Editing an antibody against ribosome-binding factor A

The target is ribosome-binding factor A from Chloroflexota: MTNRRLEKVNVNIQRILGTLINMKNQGEVLSPIVSVTEVKISPDFAIAKIFVSIMGDENSVKLCLDSLKNNSKVFRKELSENIYLKKVPKLIFLLDDTLDKVEKMNKLFENLEIPQK

The starting antibody Fv, numbered sequentially along each chain, is: VH: DVQLQESGPSLVKPSQTLSLTCSVTGDGRLIGNWSWIRKFPGNRLEYMGYVSIKGKTYYNPSLKSRISITRDTSKNQYYLDLNSVTTEDTATYYCANVFLIYWGQGTLVTVSA VL: DIVLTQSPATLSVTPGNSVSLSCRASQSIRNSLHWYQQKSHESPRLLIKYALLRDSGIPSRFRGRGRGTRFRLSINSVETEDFGMYFCQQSKKKPWTFGGGTKLEIK

The two are predicted to dock like this:
């Protein structure tokens, strides 16, 4: 029950926050497009990890991620104005590159296992 | 899953008030901001307005003061009232979340004498 | 109000061929342009958000591009399930508005 409820909350935060981020970015000339790829809320709703993919070159990605982190309180307030939560979590923005590293490692393990004779 | 269902009369007489209900079930009950949209014959879509999680409303100026959007959060229901209708208000009416990601199936309302 | 003009009004295509649908805004809406598909007797389905991003579960044959006032939706290798109406929608300035639609039909 609790894990299924947390996953439902994660999906709703993902879709709503993705829209809120892109709405804010529409005021800037070089605003990159941001996709929220995954959300992980803690069971006590104290924090939510927000994984993002940002379209742009390395410098634009870094500037955008820093902007998200610096505006986390603004996004937390906007989230509370769009979704019913028993507690509105603090938002921790993380680049999706962490998931790429895990996928690359998993692929490496598969290659090592395949030629076992 | 987010599920939305519009309900209300399919036929309304001119000068009356068109009243519709949007019932939100499933995961949609976590979403607090809801909209009404209508599609006229000929496929023209019009954004009508929304009600926010805090009860604040926005109405399309084209509807002037004829429109009212209200809610009952305990029932997860959102209501559209459109006053003084004419045959030009004949349309399929949809509820959707404010960002137009989740849509109901729509309900056809015909305004006819 | 920001006017969105879609062209062509109707586009006839043989399945397997590719098409491109146009949406033009009366003023800059930057990336705040979204694409919807609506088949007969169905509700609108979000395809592309913010000009470029496919919504979850949307096939890769759907691609959006554009910025500012000129936007396109491309459908590579049209499938029979793709026939129906396509609408663009802007979320830059209230009231949010829709284009008049493009009907994609079998040739």
């Amino acid at each position: 029950m609790t894990n299924r409820r947390l996953e439902k909350v994660n999906v709703n935060i993902q879709r709503i926050l993705g829209t809120l981020i892109n709405m804010k970015n529409q005021g800037e000339v070089l605003s990159p497009i941001v996709s929220v790829t995954e959300v992980k809320i803690s069971p006590d709703f104290a924090i939510a990890k927000i994984f993002v993919s940002i379209m742009g070159d390395e410098n634009s990605v870094k500037l955008c991620l820093d902007s998200l982190k610096n505006n986390s309180k603004v996004f937390r307030k906007e989230l509370s104005e769009n979704i019913y939560l028993k507690k509105v979590p603090k938002l921790i923005f993380l680049l999706d590159d962490t998931l790429d590293k895990v996928e690359k490692m998993n692929k490496l393990f598969e290659n090592l296992e395949i030629p076992q004779k | 899953d987010v599920q939305l269902q519009e309900s209300g009369p399919s036929l309304v007489k001119p000068s009356q008030t068109l009243s519709l209900t949007c019932s939100v079930t499933g995961d949609g009950r976590l979403i607090g901001n809801w909209s009404w949209i209508r599609k006229f014959p000929g496929n023209r879509l019009e954004y009508m307005g929304y009600v926010s999680i805090k009860g604040k409303t926005y109405y399309n100026p084209s509807l002037k003061s004829r429109i009212s959007i209200t809610r009952d959060t305990s029932k997860n229901q959102y209501y559209l009232d459109l006053n003084s209708v004419t045959t030009e208000d004949t349309a399929t009416y949809y509820c959707a979340n404010v960002f137009l990601i989740y849509w109901g199936q729509g309900t056809l309302v015909t305004v006819s004498a | 109000d920001i006017v969105l003009t879609q062209s062509p009004a109707t586009l006839s295509v043989t399945p397997g061929n590719s098409v491109s649908l146009s949406c033009r805004a009366s003023q800059s809406i930057r990336n705040s342009l979204h694409w919807y598909q609506q088949k007969s007797h169905e509700s609108p389905r979000l395809l592309i958000k913010y000009a470029l991003l496919r919504d979850s579960g949307i096939p890769s044959r759907f691609r959006g591009r554009g910025r500012g006032t000129r936007f396109r939706l491309s459908i590579n290798s049209v499938e029979t399930e793709d026939f129906g109406m396509y609408f663009c929608q802007q979320s830059k300035k209230k009231p949010w508005t829709f284009g008049g639609g493009t009907k994609l039909e079998i040739k």

All structures and outcomes here are predicted by a model, and none has been measured.

What does heavy-chain G32A do to the starting design, our first parent? Gly32, in CDR-H1, makes a backbone hydrogen bond with target Asn82. Predicted binding is unchanged, so the parent stays. Alanine keeps the bond and meets target Asn82 and Tyr84, while heavy-chain Ile53 loses target Ile83. The gain and loss may cancel.

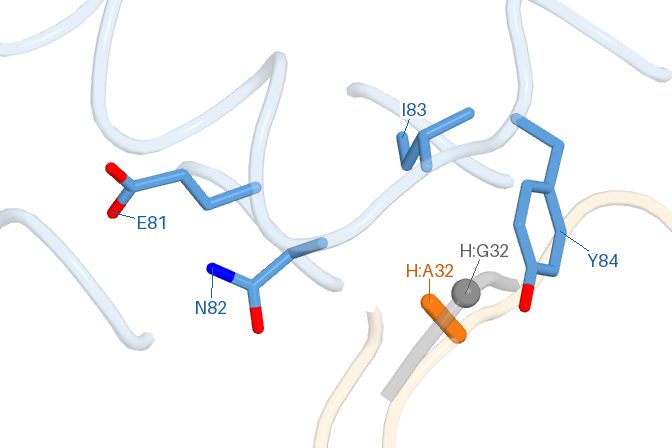
Heavy-chain G32A beside target Glu81 to Tyr84, with old side chains gray, new ones orange and target residues blue. Each close-up shows one of several predicted models, with close polar atoms joined by dashes; the discussion ignores those that don't recur across predictions.

What happens with heavy-chain I53H? Ile53, in CDR-H2, rests against target Glu81, Ile83 and Tyr84. Predicted binding is sharply reduced, and the candidate is dropped. The model cannot place the antibody reliably, so there are no new contacts to read. A rigid, polar ring may fit this spot poorly.

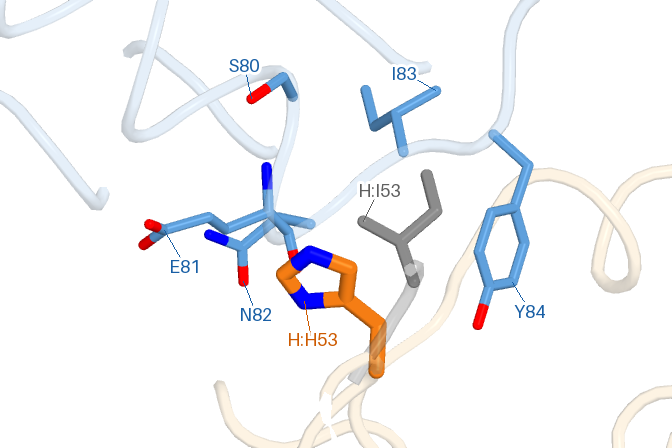
Heavy-chain I53H beside target Ser80 to Tyr84.

How does light-chain D55N fare? Asp55, in CDR-L2, forms a salt bridge with target Arg15. The edit is predicted to destabilize the complex severely and is discarded. No dependable binding arrangement emerges. Asparagine is about the size of aspartate but neutral, which suggests that the charge matters.

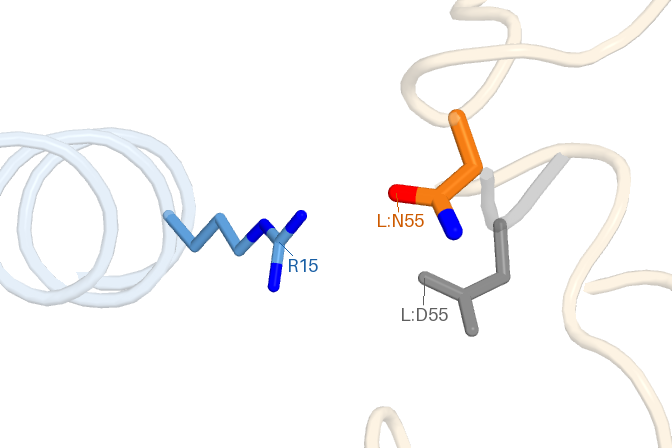
Light-chain D55N beside target Arg15.

What comes of combining heavy-chain G32L with light-chain R30I and S32F? Gly32 bonds to the backbone of target Asn82. In CDR-L1, Arg30 hydrogen-bonds to the backbone of target Gln26 and Glu28, and Ser32 to Gln26. Predicted binding is reduced, and the parent stands. Leu32 spreads across target Glu81 to Tyr84, while heavy-chain Ile53 loses its contacts there. Ile30 and Phe32 meet Gln26 without the old hydrogen bonds. Crowding or lost polar contacts could be responsible, but the edits cannot be separated.

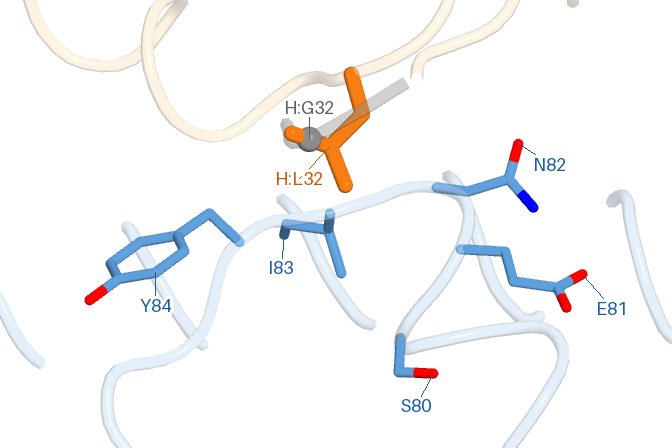
Heavy-chain G32L beside target Ser80 to Tyr84.

What about light-chain R30W alone? Arg30 donates hydrogen bonds to the target backbone at Gln26 and Glu28. This is predicted to destabilize the complex, so arginine stays. Tryptophan lies against target Gly27 and Val29 without those bonds, and light-chain Asn31 loses its backbone bond to Gln26. This target loop seems to favor hydrogen bonding over added bulk.

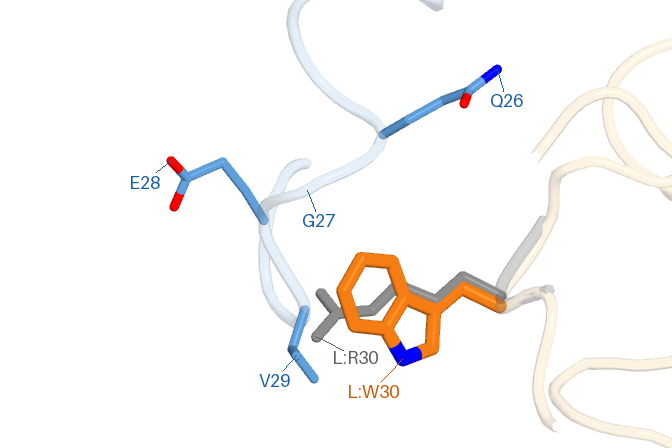
Light-chain R30W beside target Gln26 to Val29, with the old binder overlaid on the new pose.

Where does heavy-chain F99Q lead? Phe99, in CDR-H3, nestles among target Ile16, Thr19, Leu20, Met23 and Asn82. Predicted binding is greatly reduced, and the edit is rejected. The antibody's position becomes uncertain. A flexible, polar glutamine probably cannot cover this largely hydrophobic patch as an aromatic ring does.

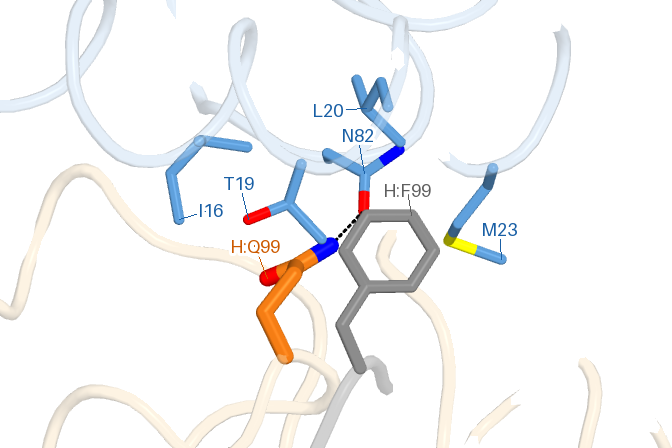
Heavy-chain F99Q among target Ile16, Thr19, Leu20, Met23 and Asn82.

How does heavy-chain I53V compare with the parent? Ile53 contacts target Glu81, Ile83 and Tyr84. The candidate shows reduced predicted binding and is set aside. Valine still meets Glu81 and Tyr84 but misses Ile83, while heavy-chain Lys54 now touches Glu81. Shorter reach may be the cause, although G32A lost the same Ile83 contact without penalty.

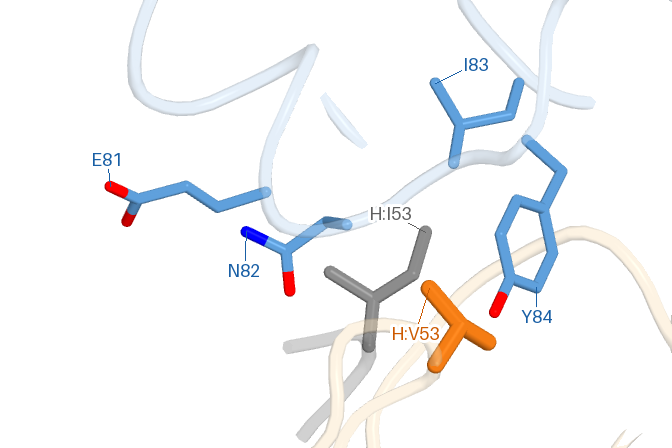
Heavy-chain I53V beside target Glu81 to Tyr84, with the old binder overlaid on the new pose.

What follows from heavy-chain R29F and V98Q with light-chain L52H? The old residues only graze the target: Arg29 at Tyr84, Val98 at Asn82, and Leu52 at Ile33 and Met55. Together the edits are predicted to destabilize the complex severely, and none is kept. The model finds no convincing placement. Such light contacts do not explain the loss, and no single edit can be blamed.

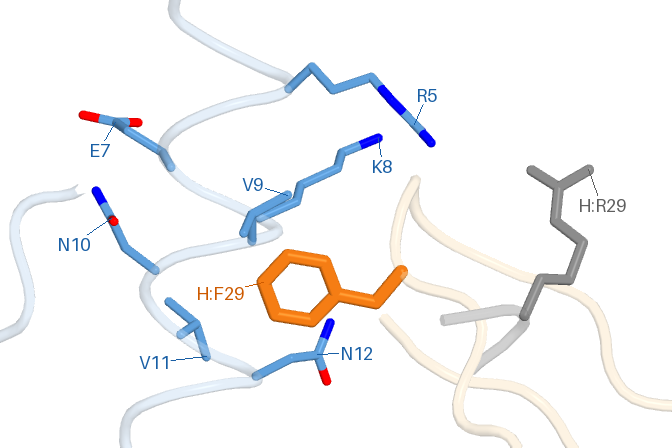
Heavy-chain R29F near target Arg5 and Glu7 to Asn12, with the candidate overlaid on the parent's pose.

What is the effect of light-chain Y50V? Tyr50, in CDR-L2, leans against target Asn22 and Gln26. Predicted binding is much reduced, leaving the parent in place. The candidate has no reliable modelled arrangement. A short, branched side chain likely covers too little of the target helix.

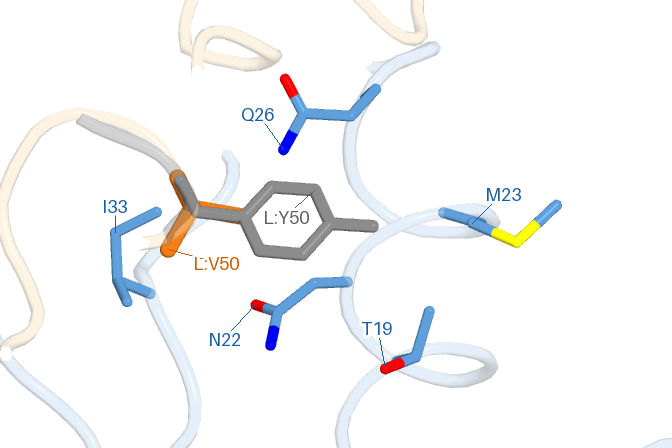
Light-chain Y50V near target Thr19, Asn22, Met23, Gln26 and Ile33, with the candidate overlaid on the parent's pose.

How does heavy-chain R29V behave alone? Arg29, in CDR-H1, only brushes target Tyr84. The edit is predicted to destabilize the complex strongly and is dropped. Where the antibody sits is left unresolved. The contacts offer no explanation, though arginine might influence the loop's shape or charge.

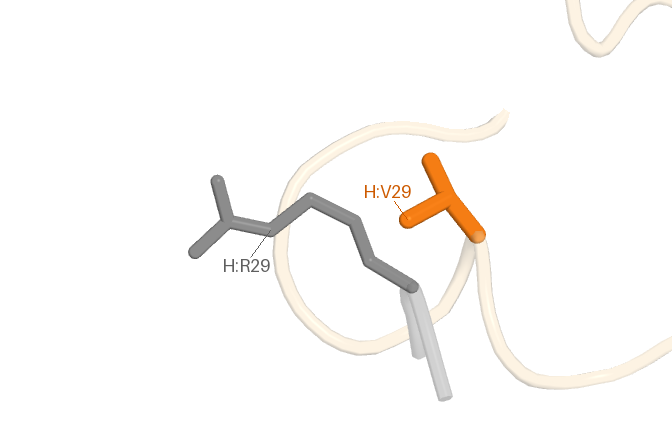
Heavy-chain R29V, with no target residue close enough to be drawn.

What does light-chain Y50F do? Tyr50 lies against target Asn22 and Gln26. Predicted binding is improved, and this candidate becomes the parent. Phenylalanine contacts target Thr19, Asn22 and Met23. Removing the hydroxyl while keeping the ring probably lets it settle against the nonpolar parts of this helix.

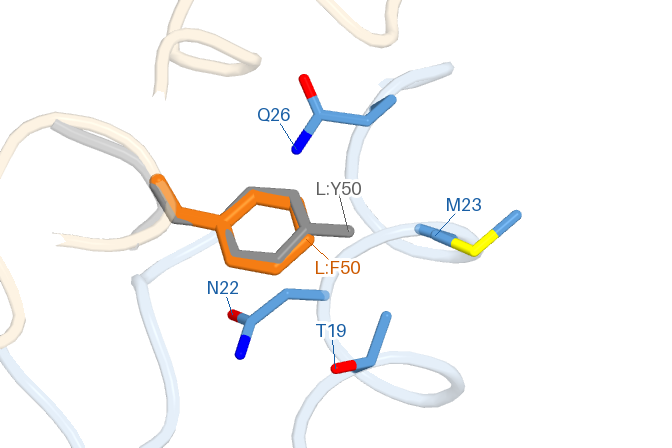
Light-chain Y50F beside target Thr19, Asn22, Met23 and Gln26, with the old binder overlaid on the new pose.

What happens when heavy-chain G28A, G32A and I53R come together? Gly28 has no lasting target contact, Gly32 bonds to the backbone of target Asn82, and Ile53 meets target Glu81, Ile83 and Tyr84. The combination is predicted to stabilize the complex and becomes the new parent.

Ala28 still makes no lasting contact, and Ala32 keeps its bond while touching Asn82 and Tyr84. Arg53 retains Glu81 and Tyr84 and hydrogen-bonds to the target backbone at Ser80 and Ile83. The light chain also gains contacts with target Leu108, Asn111 and Pro115, while heavy-chain Leu30 loses target Val9. Arginine suits the carbonyls exposed at a helix end, and G32A alone was neutral, but the gain can only be credited to the set.

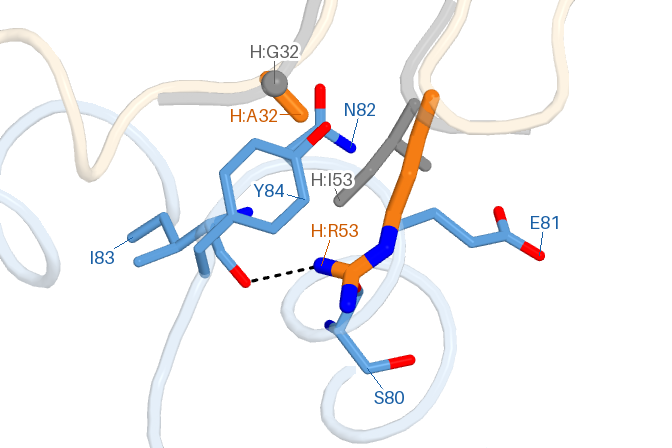
Heavy-chain I53R and G32A beside target Ser80 to Tyr84.

How does light-chain N31L fare? In this parent, Asn31 of CDR-L1 contacts target Ile33. The edit gives improved predicted binding and is carried into the next parent. Leucine touches target Gln26, Ile33 and Leu112, and its backbone hydrogen-bonds to Gln26. Light-chain Phe50 also gains Gln26, and Leu53 gains target Leu108. A nonpolar side chain plausibly bridges Ile33 and Leu112 better than an amide does.

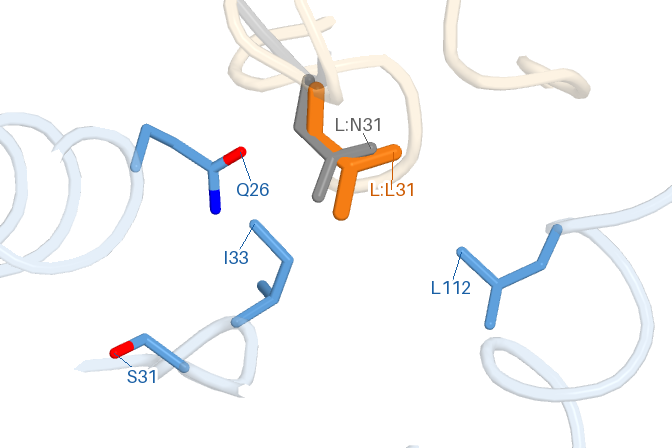
Light-chain N31L beside target Gln26, Ser31, Ile33 and Leu112.

What comes of light-chain F50T? Phe50 now spans target Thr19, Asn22, Met23, Gln26 and Ile33. Predicted binding is reduced, so phenylalanine remains. Threonine reaches only Asn22 and Ile33. As with valine, a small side chain seems to leave too much of the helix uncovered.

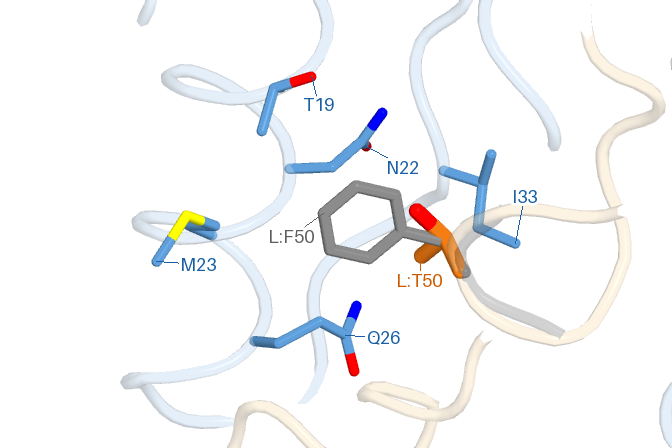
Light-chain F50T beside target Thr19, Asn22, Met23, Gln26 and Ile33.

What about heavy-chain R53F with light-chain R30S and S32R? Arg53 bonds to the target backbone at Ser80 and Ile83, Arg30 does so at Gln26 and Glu28, and Ser32 now only skims Gln26. The set is predicted to destabilize the complex and is discarded. Phe53 keeps only target Tyr84, Ser30 hardly reaches Gln26, and Arg32 bonds to the backbone of target Met23. Light-chain Leu31 and Lys92 also lose their bonds to Gln26. The lost hydrogen bonds probably outweigh the gain, though each edit's share is unknown.

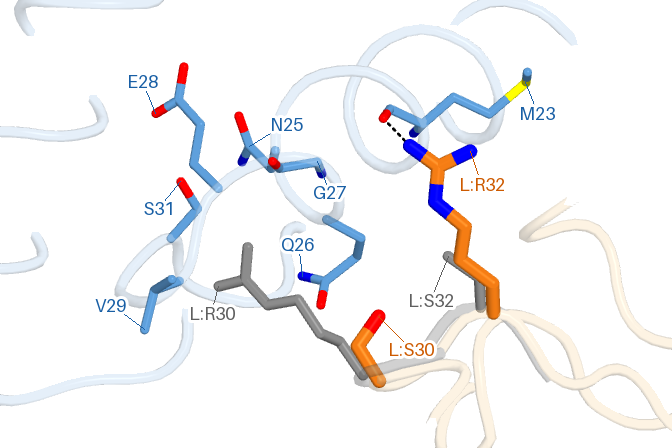
Light-chain R30S and S32R beside target Met23, Asn25 to Val29 and Ser31.

Where does heavy-chain R29V with light-chain F50V and K92T lead? Arg29 brushes target Tyr84, Phe50 covers the helix from target Thr19 to Gln26 along with Ile33, and Lys92 in CDR-L3 bonds to the Gln26 backbone. Predicted binding is sharply reduced, and the parent holds. Val29 still brushes Tyr84, Val50 keeps only Asn22 and Ile33, and Thr92 has no lasting contact. Heavy-chain Lys54 gains a salt bridge with target Glu81, but Arg53 loses its bond to Ile83. Each valine did badly alone in the starting design, so the cost of K92T is unclear.

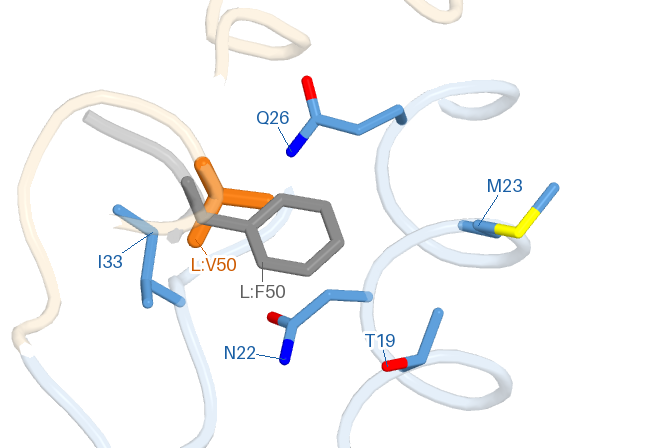
Light-chain F50V beside target Thr19, Asn22, Met23, Gln26 and Ile33.

What does light-chain L52N do? Leu52, in CDR-L2, now sits against target Asn111 and Leu112. The edit is predicted to destabilize the complex and is not kept. Asparagine merely grazes target Ile33, and light-chain Leu31, Leu53 and Arg65 lose contact with target Leu112, Leu108 and Asn111, respectively. Leucine appears to support a hydrophobic cluster against the target's C-terminal helix.

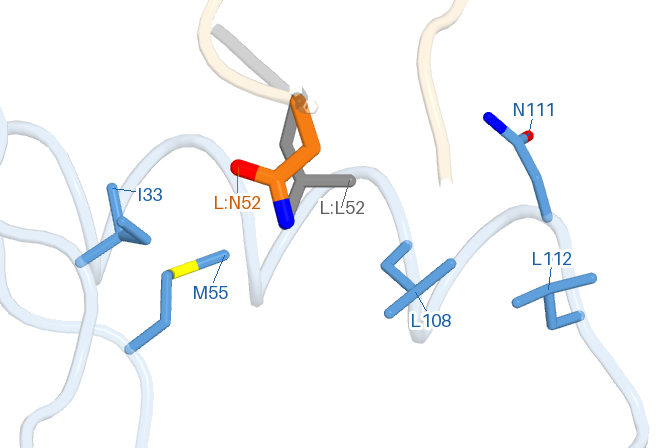
Light-chain L52N near target Ile33, Met55, Leu108, Asn111 and Leu112.

How does heavy-chain I31V compare? Ile31, in CDR-H1, lightly touches target Asn12, Ile16, Asn82 and Tyr84. Predicted binding is essentially unchanged, and the parent is retained. Valine keeps those light contacts except Ile16, and light-chain Arg65 gains a bond to the backbone of target Glu113. The removed methyl group probably contributes little.

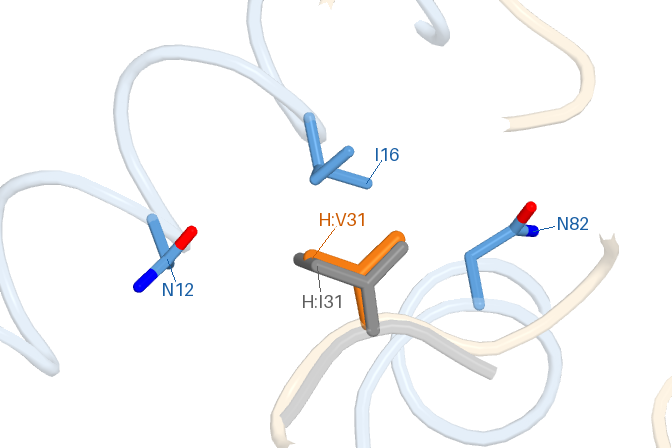
Heavy-chain I31V near target Asn12, Ile16 and Asn82.

The best design carries heavy-chain G28A, G32A and I53R with light-chain Y50F and N31L. Its modelled interface is confident, and its predicted binding is greatly improved over the start.

Its sequence is: VH: DVQLQESGPSLVKPSQTLSLTCSVTGDARLIANWSWIRKFPGNRLEYMGYVSRKGKTYYNPSLKSRISITRDTSKNQYYLDLNSVTTEDTATYYCANVFLIYWGQGTLVTVSA VL: DIVLTQSPATLSVTPGNSVSLSCRASQSIRLSLHWYQQKSHESPRLLIKFALLRDSGIPSRFRGRGRGTRFRLSINSVETEDFGMYFCQQSKKKPWTFGGGTKLEIK

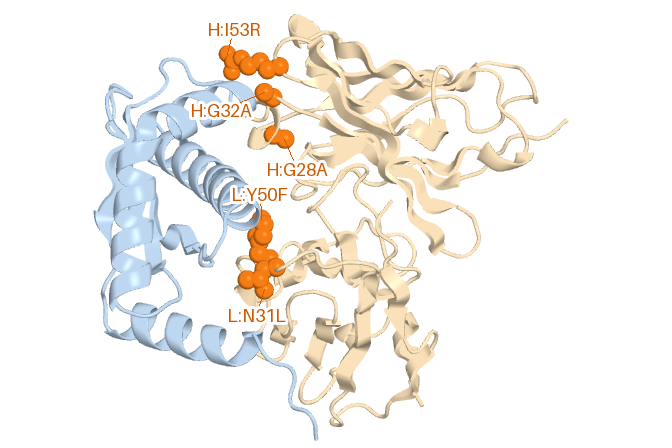
The whole final complex, with the target pale blue, the binder pale orange and side chains that differ from the start as orange spheres.

The predictions favor aromatic rings against the target helix around Thr19 and Met23, supplied by heavy-chain Phe99 and light-chain Phe50. They also favor leucines at light-chain positions 31 and 52, facing the patch around target Ile33 and Leu112.

Around this nonpolar center, the favored contacts are polar. Light-chain Asp55 offers a negative charge to target Arg15, and light-chain Arg30 donates hydrogen bonds to the backbone at target Gln26 and Glu28. Heavy-chain Arg53 does likewise at target Ser80 and Ile83 beside a small residue at position 32, though its support comes from combined edits. The salt bridge from heavy-chain Asp27 to target Lys8 and the light-chain framework contacts with target Asn111 to Pro115 appear in the model but are untested.

The predictions argue against trading the rings for small or polar side chains, making light-chain position 52 polar, neutralizing light-chain Asp55, or replacing the backbone-binding arginines with hydrophobic residues. They also favor keeping heavy-chain Arg29, even though it scarcely reaches the target.